Designing a minibinder for a Caulobacter tail assembly chaperone

The target was a tail assembly chaperone from Caulobacter, with this sequence: MTKNMLDRDPSFYDEVAASDKPYQLAILNADGTEDGLVLDILGSQSEVVQMEVNRLVNDRRKRKAQAAAVAKGEPLDFTPVEDDISFGHRLTAVRVVGWNLKAPFSAEAAYRLVSRSARISEQVTAASNDLGNFTSASSES

The starting design was an 88-residue helical minibinder: SYEKLIEEYYIKGDISKLSKVQKEYAEALYKAYKSYGGDEKYAKKLEKVYDKMKEVYEKNKNKPDDIAQIMLKDYIDEGKLILEKIKQ

In silico complex, binder last:
């Protein structure tokens, strides 16, 4: 039985590379209208995002292991609640690589923005996880 | 078995099933600890980890994302670390 052959280069399916290309996310108000803020977002499969996520995860893992090693039989709070919140916001913030604000962009400024606005943070996460925002099949044109 | 399923769903990108399996794994770890009748102070720590996982799962079960998966995995790893201390 002869299978159907598709005339495509394997790179057509390189979603890591697609996710490295910033998507222009127009932030919405609660009523669904555009706020005017535009964020440059990388996809969750991006090599850049994965590298930053891995660094954050490994740093947190190291801190927990060190805390456990020095506990000397007494239980410690390995993950204080405020560290969990900060960790989550940093995981979101690494996806933001630019914006249309006049204020200078920086990674720390992006972290501050997402940490102070759940509305923006949720939209960033949703956009980063939507592969359709990054693939050529969903061209914006 | 759980770790194998977690790896499978991670590769497939099935965030919803990954979130559910990670929650089930955390519940299994907690039950295993309780069956050993372990030290109450470590029991309190493991229960706190389980509560954090429940919160993340419940908030994200209808729209799961990769951050929720990372947080759930982080809590599973913390629970495993607590269990390692109990075995000592």
């Amino acid at each position: 039985m002869t299978k159907n052959m598709l005339d495509r280069d394997p790179s057509f399916y390189d979603e890591v590379a697609a996710s490295d290309k910033p998507y222009q996310l127009a932030i919405l108000n609660a009523d669904g209208t555009e706020d005017g803020l535009v964020l440059d977002i990388l996809g969750s499969q991006s090599e850049v995002v994965q590298m930053e996520v891995n660094r954050l995860v490994n740093d947190r893992r190291k801190r927990k292991a060190q805390a456990a090693a020095v506990a000397k039989g007494e239980p410690l709070d390995f993950t204080p609640v405020e560290d969990d919140i900060s960790f989550g916001h940093r995981l979101t913030a690494v996806r933001v690589v630019g914006w249309n604000l006049k204020a200078p962009f920086s990674a720390e400024a992006a972290y501050r923005l997402v940490s102070r606005s759940a509305r923006i943070s949720e939209q960033v996460t949703a956009a980063s996880n939507d592969l359709g925002n990054f693939t050529s099949a969903s061209s914006e044109s | 078995s759980y770790e194998k399923l977690i790896e499978e769903y991670y590769i497939k990108g099935d965030i919803s099933k990954l979130s559910k399996v990670q929650k089930e794994y955390a519940e299994a770890l907690y039950k295993a600890y309780k069956s050993y009748g372990g030290d109450e102070k470590y029991a309190k720590k493991l229960e706190k980890v389980y509560d954090k996982m429940k919160e993340v799962y419940e908030k994200n079960k209808n729209k799961p994302d990769d951050i929720a998966q990372i947080m759930l995995k982080d809590y599973i790893d913390e629970g495993k670390l607590i269990l390692e201390k109990i075995k000592q």

In the starting model, the binder's fourth helix lay across a hydrophobic patch formed by target Phe87 and Leu91. Target Arg95 and Asn129 met the loop leading into that helix, while Arg60, Arg61, Lys64, Asp84 and a loop bearing Phe78 lined the site farther along. All structures and outcomes here were computed rather than measured, with each effect judged by comparing predicted interfaces. Each mutant was built on the best binder so far, called the template.

Aspartate 77 to valine and glutamate 78 to isoleucine, placed in the starting template, shifted predicted binding very unfavorably. The two acids had formed salt bridges with target Arg61 and Lys64, respectively. The mutant had no reliable bound position, perhaps because hydrophobic side chains offered those charges no partner.

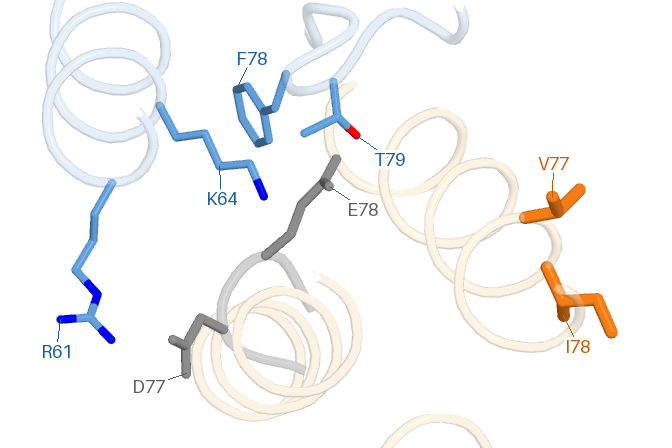
Aspartate 77 to valine and glutamate 78 to isoleucine on the template's pose, with old side chains gray, new ones orange, and target Arg61, Lys64, Phe78 and Thr79 blue. These views use one predicted model apiece and draw its polar contacts as dashes; the text counts only contacts that most of the models share.

The mutant combining aspartate 65 to tyrosine, aspartate 66 to isoleucine, leucine 81 to alanine and lysine 85 to tyrosine showed greatly reduced predicted binding. Its placement was uncertain. Binder Asp66 had paired with target Arg95 and Leu81 had rested on target Phe78, so losing either may have contributed.

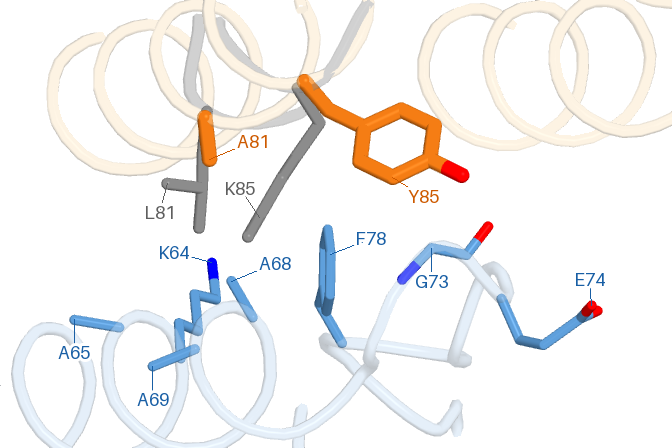
Lysine 85 to tyrosine and leucine 81 to alanine on the template's pose, near target Ala68 and Phe78.

Predicted affinity fell steeply with isoleucine 70 to valine, methionine 71 to leucine, aspartate 74 to tryptophan and glutamate 78 to leucine. The first two positions had covered target Phe87, and both acids had paired with target Lys64. No convincing complex emerged, plausibly because packing and charge pairing were disturbed together.

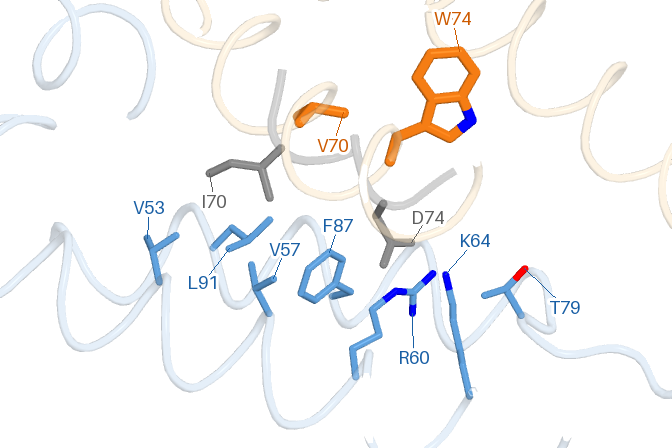
Aspartate 74 to tryptophan and isoleucine 70 to valine on the template's pose, near target Arg60, Lys64 and Phe87.

Lysine 41 to glutamate and aspartate 65 to phenylalanine moved modelled binding sharply for the worse. Binder Lys41 had formed a salt bridge with target Glu74, and Asp65 had touched target Thr125 and Asn129. Charge repulsion or a bulky ring beside polar residues could be responsible, but the mutant's position was too uncertain to tell.

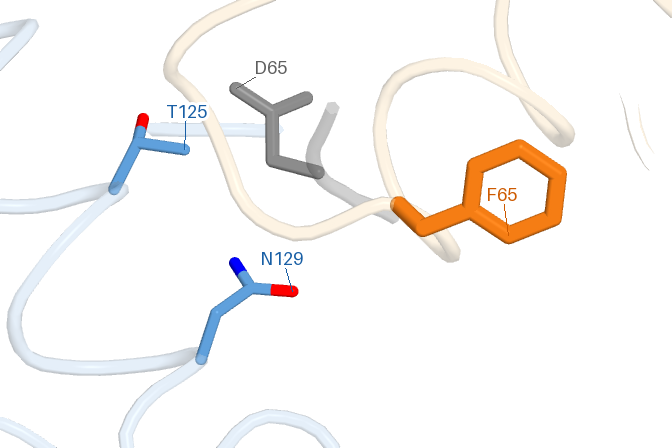
Aspartate 65 to phenylalanine on the template's pose, near target Thr125 and Asn129.

The mutant with lysine 48 to arginine and isoleucine 70 to leucine showed much weaker predicted binding. Although both mutations were conservative, no dependable pose remained. Binder Lys48 had made no lasting contact, which put suspicion on Ile70, whose branching may have suited target Phe87 and Leu91.

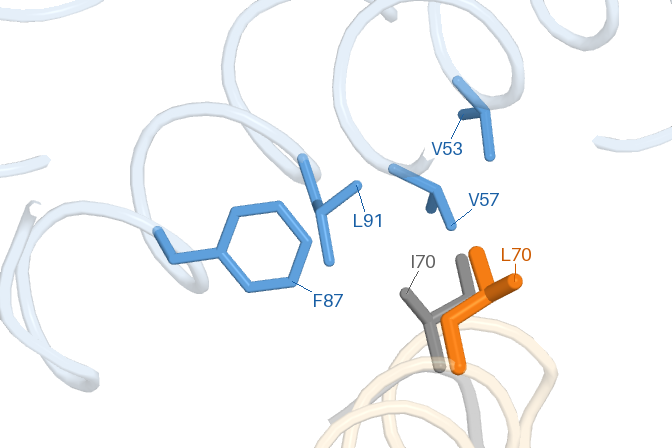
Isoleucine 70 to leucine among target Val53, Val57, Phe87 and Leu91.

Expected affinity dropped far below the template's with alanine 28 to lysine, glutamate 78 to lysine, lysine 80 to aspartate and lysine 85 to arginine. Binder Glu78 had paired with target Lys64, so reversing its charge probably introduced repulsion, though there was no trustworthy complex to inspect.

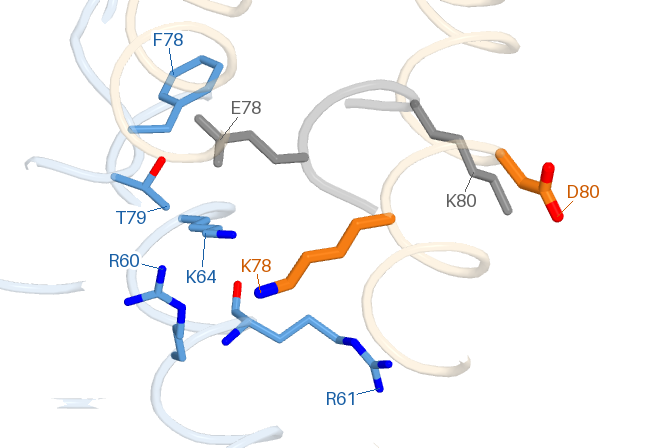
Glutamate 78 to lysine and lysine 80 to aspartate on the template's pose, near target Arg60, Arg61 and Lys64.

Isoleucine 70 to leucine with glutamate 78 to aspartate was highly unfavorable for predicted binding. The mutant could not be placed with confidence. Aspartate kept the charge but may have been too short to reach both target Lys64 and Thr79. The leucine, already part of one poor mutant, was equally suspect.

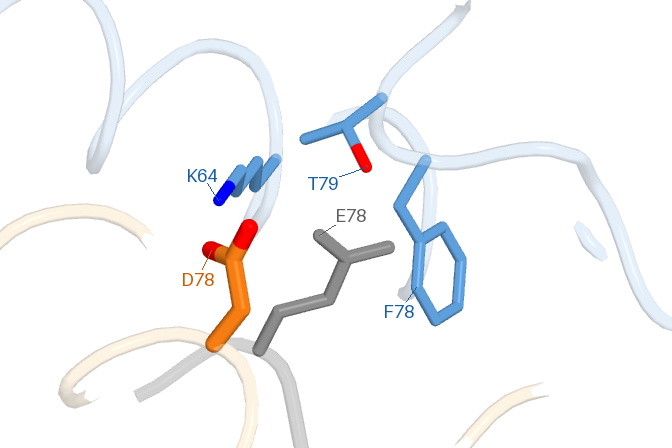
Glutamate 78 to aspartate on the template's pose, near target Lys64, Phe78 and Thr79.

The mutant carrying lysine 45 to glutamate, isoleucine 70 to valine, tyrosine 75 to glutamate and leucine 81 to glycine showed far poorer computed binding. It had no clear binding mode. Binder Tyr75 had hydrogen-bonded to target Asp84, which a glutamate would likely repel, and valine offered less surface to target Phe87 and Leu91.

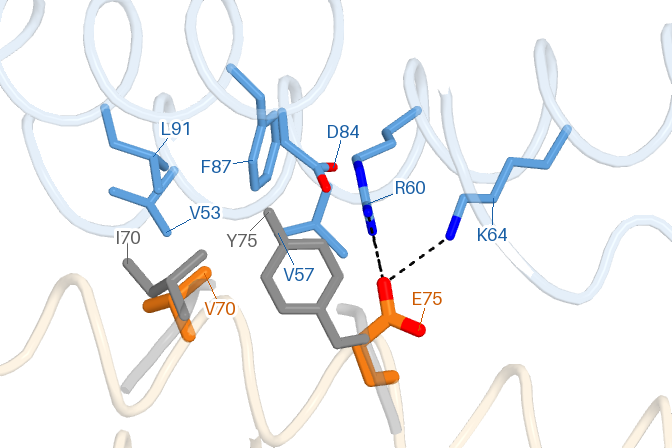
Isoleucine 70 to valine and tyrosine 75 to glutamate near target Asp84, Phe87 and Leu91.

Predicted affinity rose greatly with aspartate 65 to asparagine and glycine 79 to isoleucine, and this mutant became the template. Binder Asn65 still touched target Thr125 and Asn129, while Ile79 made no consistent contact. Elsewhere, binder Met71 gained contact with target Gly88, and binder Asp74 no longer sat near the like charge of target Asp84. These small changes hardly explained the gain. Replacing a flexible glycine may have steadied the fourth helix, but neither mutation was tested alone.

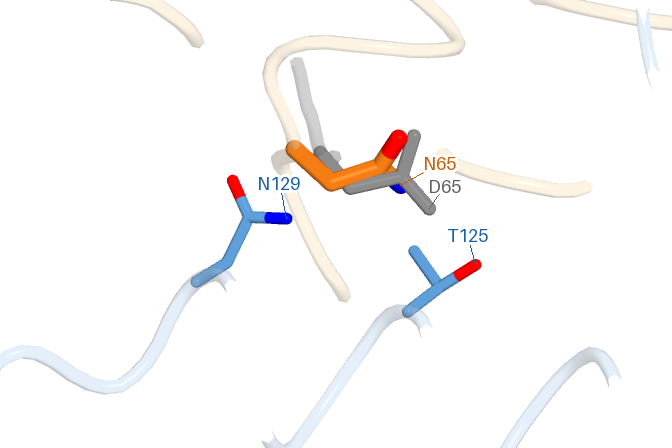
Aspartate 65 to asparagine beside target Thr125 and Asn129.

Methionine 71 to valine and aspartate 74 to glutamine, placed in the new template, set predicted binding back severely. Binder Met71 had lain against target Phe87 and Gly88, and Asp74 had bridged target Arg60 and Lys64. Shortening one and neutralizing the other may explain why no credible pose was found.

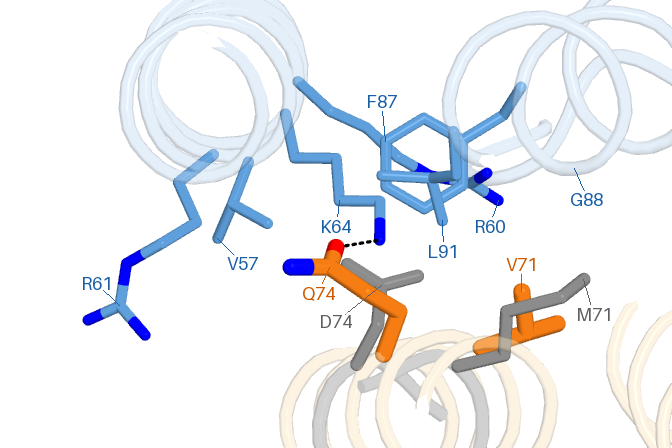
Aspartate 74 to glutamine and methionine 71 to valine near target Arg60, Lys64, Phe87 and Gly88.

The mutant with aspartate 66 to leucine and isoleucine 70 to phenylalanine showed sharply reduced modelled binding. Its position was unresolved. Leucine could not reproduce the aspartate's side-chain bonds to target Arg95 and Asn129, and phenylalanine may have crowded the hydrophobic patch.

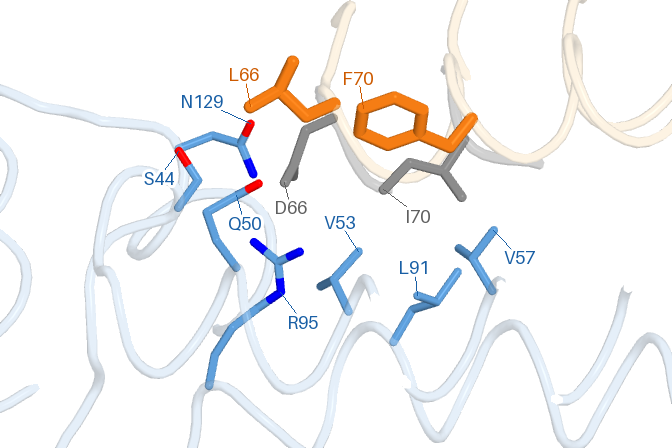
Isoleucine 70 to phenylalanine and aspartate 66 to leucine on the template's pose, near target Leu91, Arg95 and Asn129.

Computed affinity declined heavily with glutamate 40 to serine, asparagine 65 to tyrosine, glutamine 69 to leucine and lysine 85 to arginine. Of these binder residues, only Asn65 and Lys85 had steadily touched the target, the latter at Ala68. As before, an aromatic residue at binder position 65 accompanied an unreliable pose, suggesting that rings fitted poorly there.

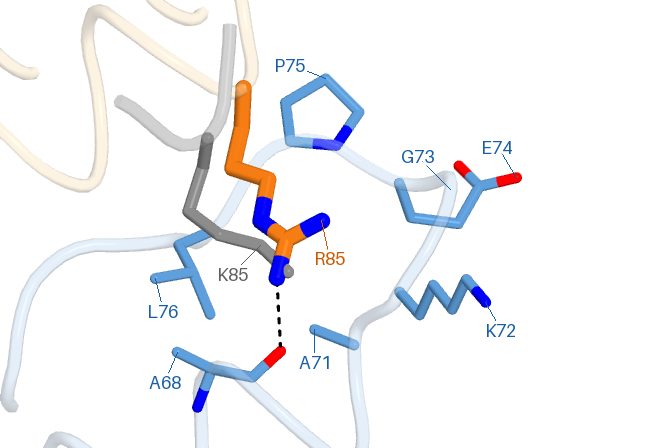
Lysine 85 to arginine near target Ala68, Lys72 and Glu74.

Tyrosine 36 to lysine, lysine 41 to serine, isoleucine 67 to valine and leucine 81 to proline shifted predicted binding favorably, and all four entered the template. Binder Lys36 and Ser41 made no steady contact, so the salt bridge to target Glu74 was gone. Val67 kept target Leu91 but lost Thr92, Arg95 and Thr125, and Pro81 traded target Lys64, Ala68 and Phe78 for Leu76. The binder also moved, bringing its Lys23 against target Phe78 and Thr79. Proline usually disrupts a helix, but near this helix's end it may have helped the binder reseat. The gain could not be assigned to any one mutation.

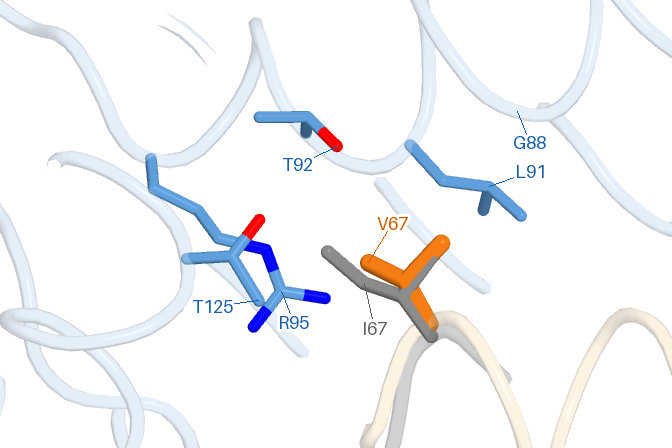
Isoleucine 67 to valine near target Leu91, Thr92, Arg95 and Thr125.

The mutant with glutamate 27 to lysine and glutamate 78 to serine showed much lower predicted binding. Serine kept a hydrogen bond to target Lys64 but lost the salt bridge and the bonds to target Thr79. Lys27 removed a like-charge pairing with target Asp77, yet only grazed target Phe78, which binder Ala26 and Tyr30 also released. Those losses apparently outweighed any relief from repulsion.

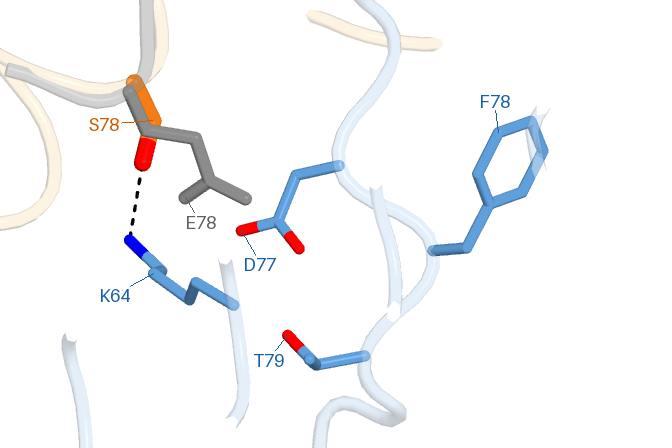
Glutamate 78 to serine near target Lys64, Asp77, Phe78 and Thr79.

Expected affinity fell far short of the template's with proline 64 to methionine and proline 81 back to leucine. Binder Pro64 had contacted target Ser44 and Gln45, whereas methionine found no regular partner. Leu81 reached target Ala68 as well as Leu76, but the binder shifted and its Asn65 lost hydrogen bonds to target Ser44 and Gln50. The rigid Pro64 may have held that loop in place.

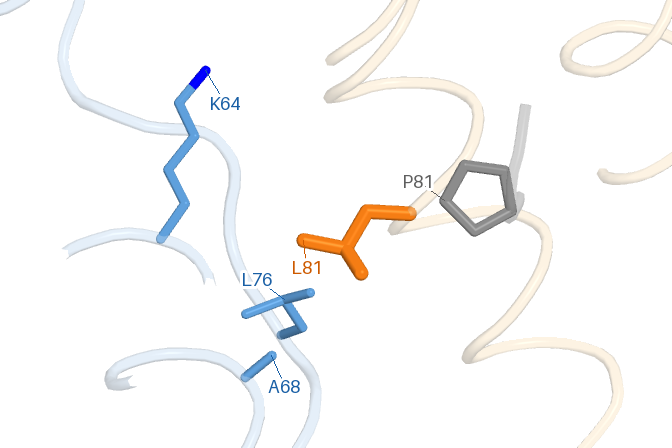
Proline 81 to leucine near target Lys64, Ala68 and Leu76.

Isoleucine 70 to asparagine, tyrosine 75 to lysine, aspartate 77 to isoleucine and glutamate 78 to aspartate made predicted binding far less favorable. Polar Asn70 lost target Phe87 and only brushed Val53, Val57 and Leu91. Binder Lys75 paired with target Asp84 but sat near the positive Arg60 and Lys64. Binder Ile77 leaned on target Arg61, while Asp78 kept the bridge to target Lys64 and lost Thr79. The new contacts seemingly could not repay the lost packing and hydrogen bonds.

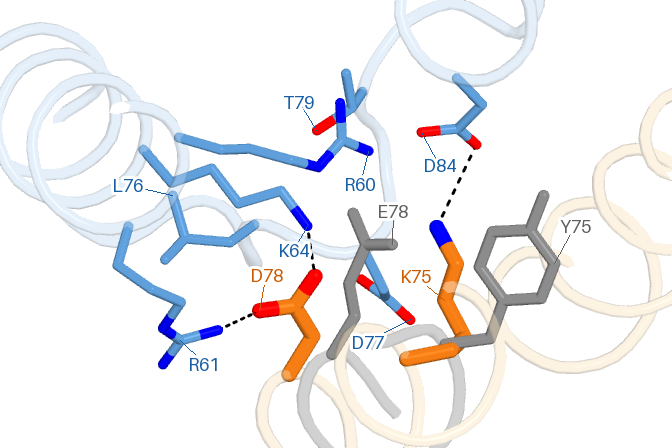
Glutamate 78 to aspartate and tyrosine 75 to lysine near target Arg60, Lys64, Thr79 and Asp84.

The best design carried tyrosine 36 to lysine, lysine 41 to serine, aspartate 65 to asparagine, isoleucine 67 to valine, glycine 79 to isoleucine and leucine 81 to proline. It had a confidently modelled interface and was predicted to bind far better than the start: SYEKLIEEYYIKGDISKLSKVQKEYAEALYKAYKSKGGDESYAKKLEKVYDKMKEVYEKNKNKPNDVAQIMLKDYIDEIKPILEKIKQ

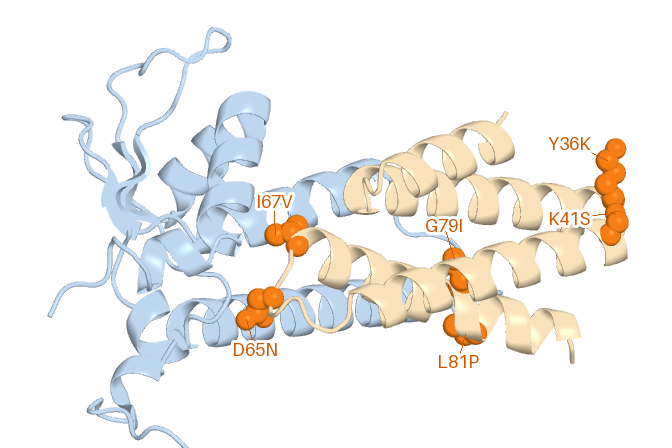
The final complex, with the target pale blue, the binder pale orange and side chains that differ from the start as orange spheres.

The predictions favored a fourth helix that combined hydrophobic packing with well-placed acids. Binder Ile70 and Met71 covered target Phe87 and Leu91, Asp74 paired with target Arg60 and Lys64, and Glu78 was long enough to reach both target Lys64 and Thr79. In the preceding loop, they favored a rigid Pro64 and small polar side chains, with Asn65 bonding to target Ser44 and Gln50 and Asp66 to target Asn129. At the other end, binder Pro81 met target Leu76, while binder Lys23, Ala26, Glu27, Tyr30, Ile79 and Ile82 surrounded target Phe78.

The predictions disfavored every mutant that replaced binder Ile70, Asp74 or Glu78, even with a similar residue, as well as those with an aromatic ring at position 65 or a hydrophobic side chain at 66. Because mutations always came in groups, these preferences remain inferences from recurring patterns.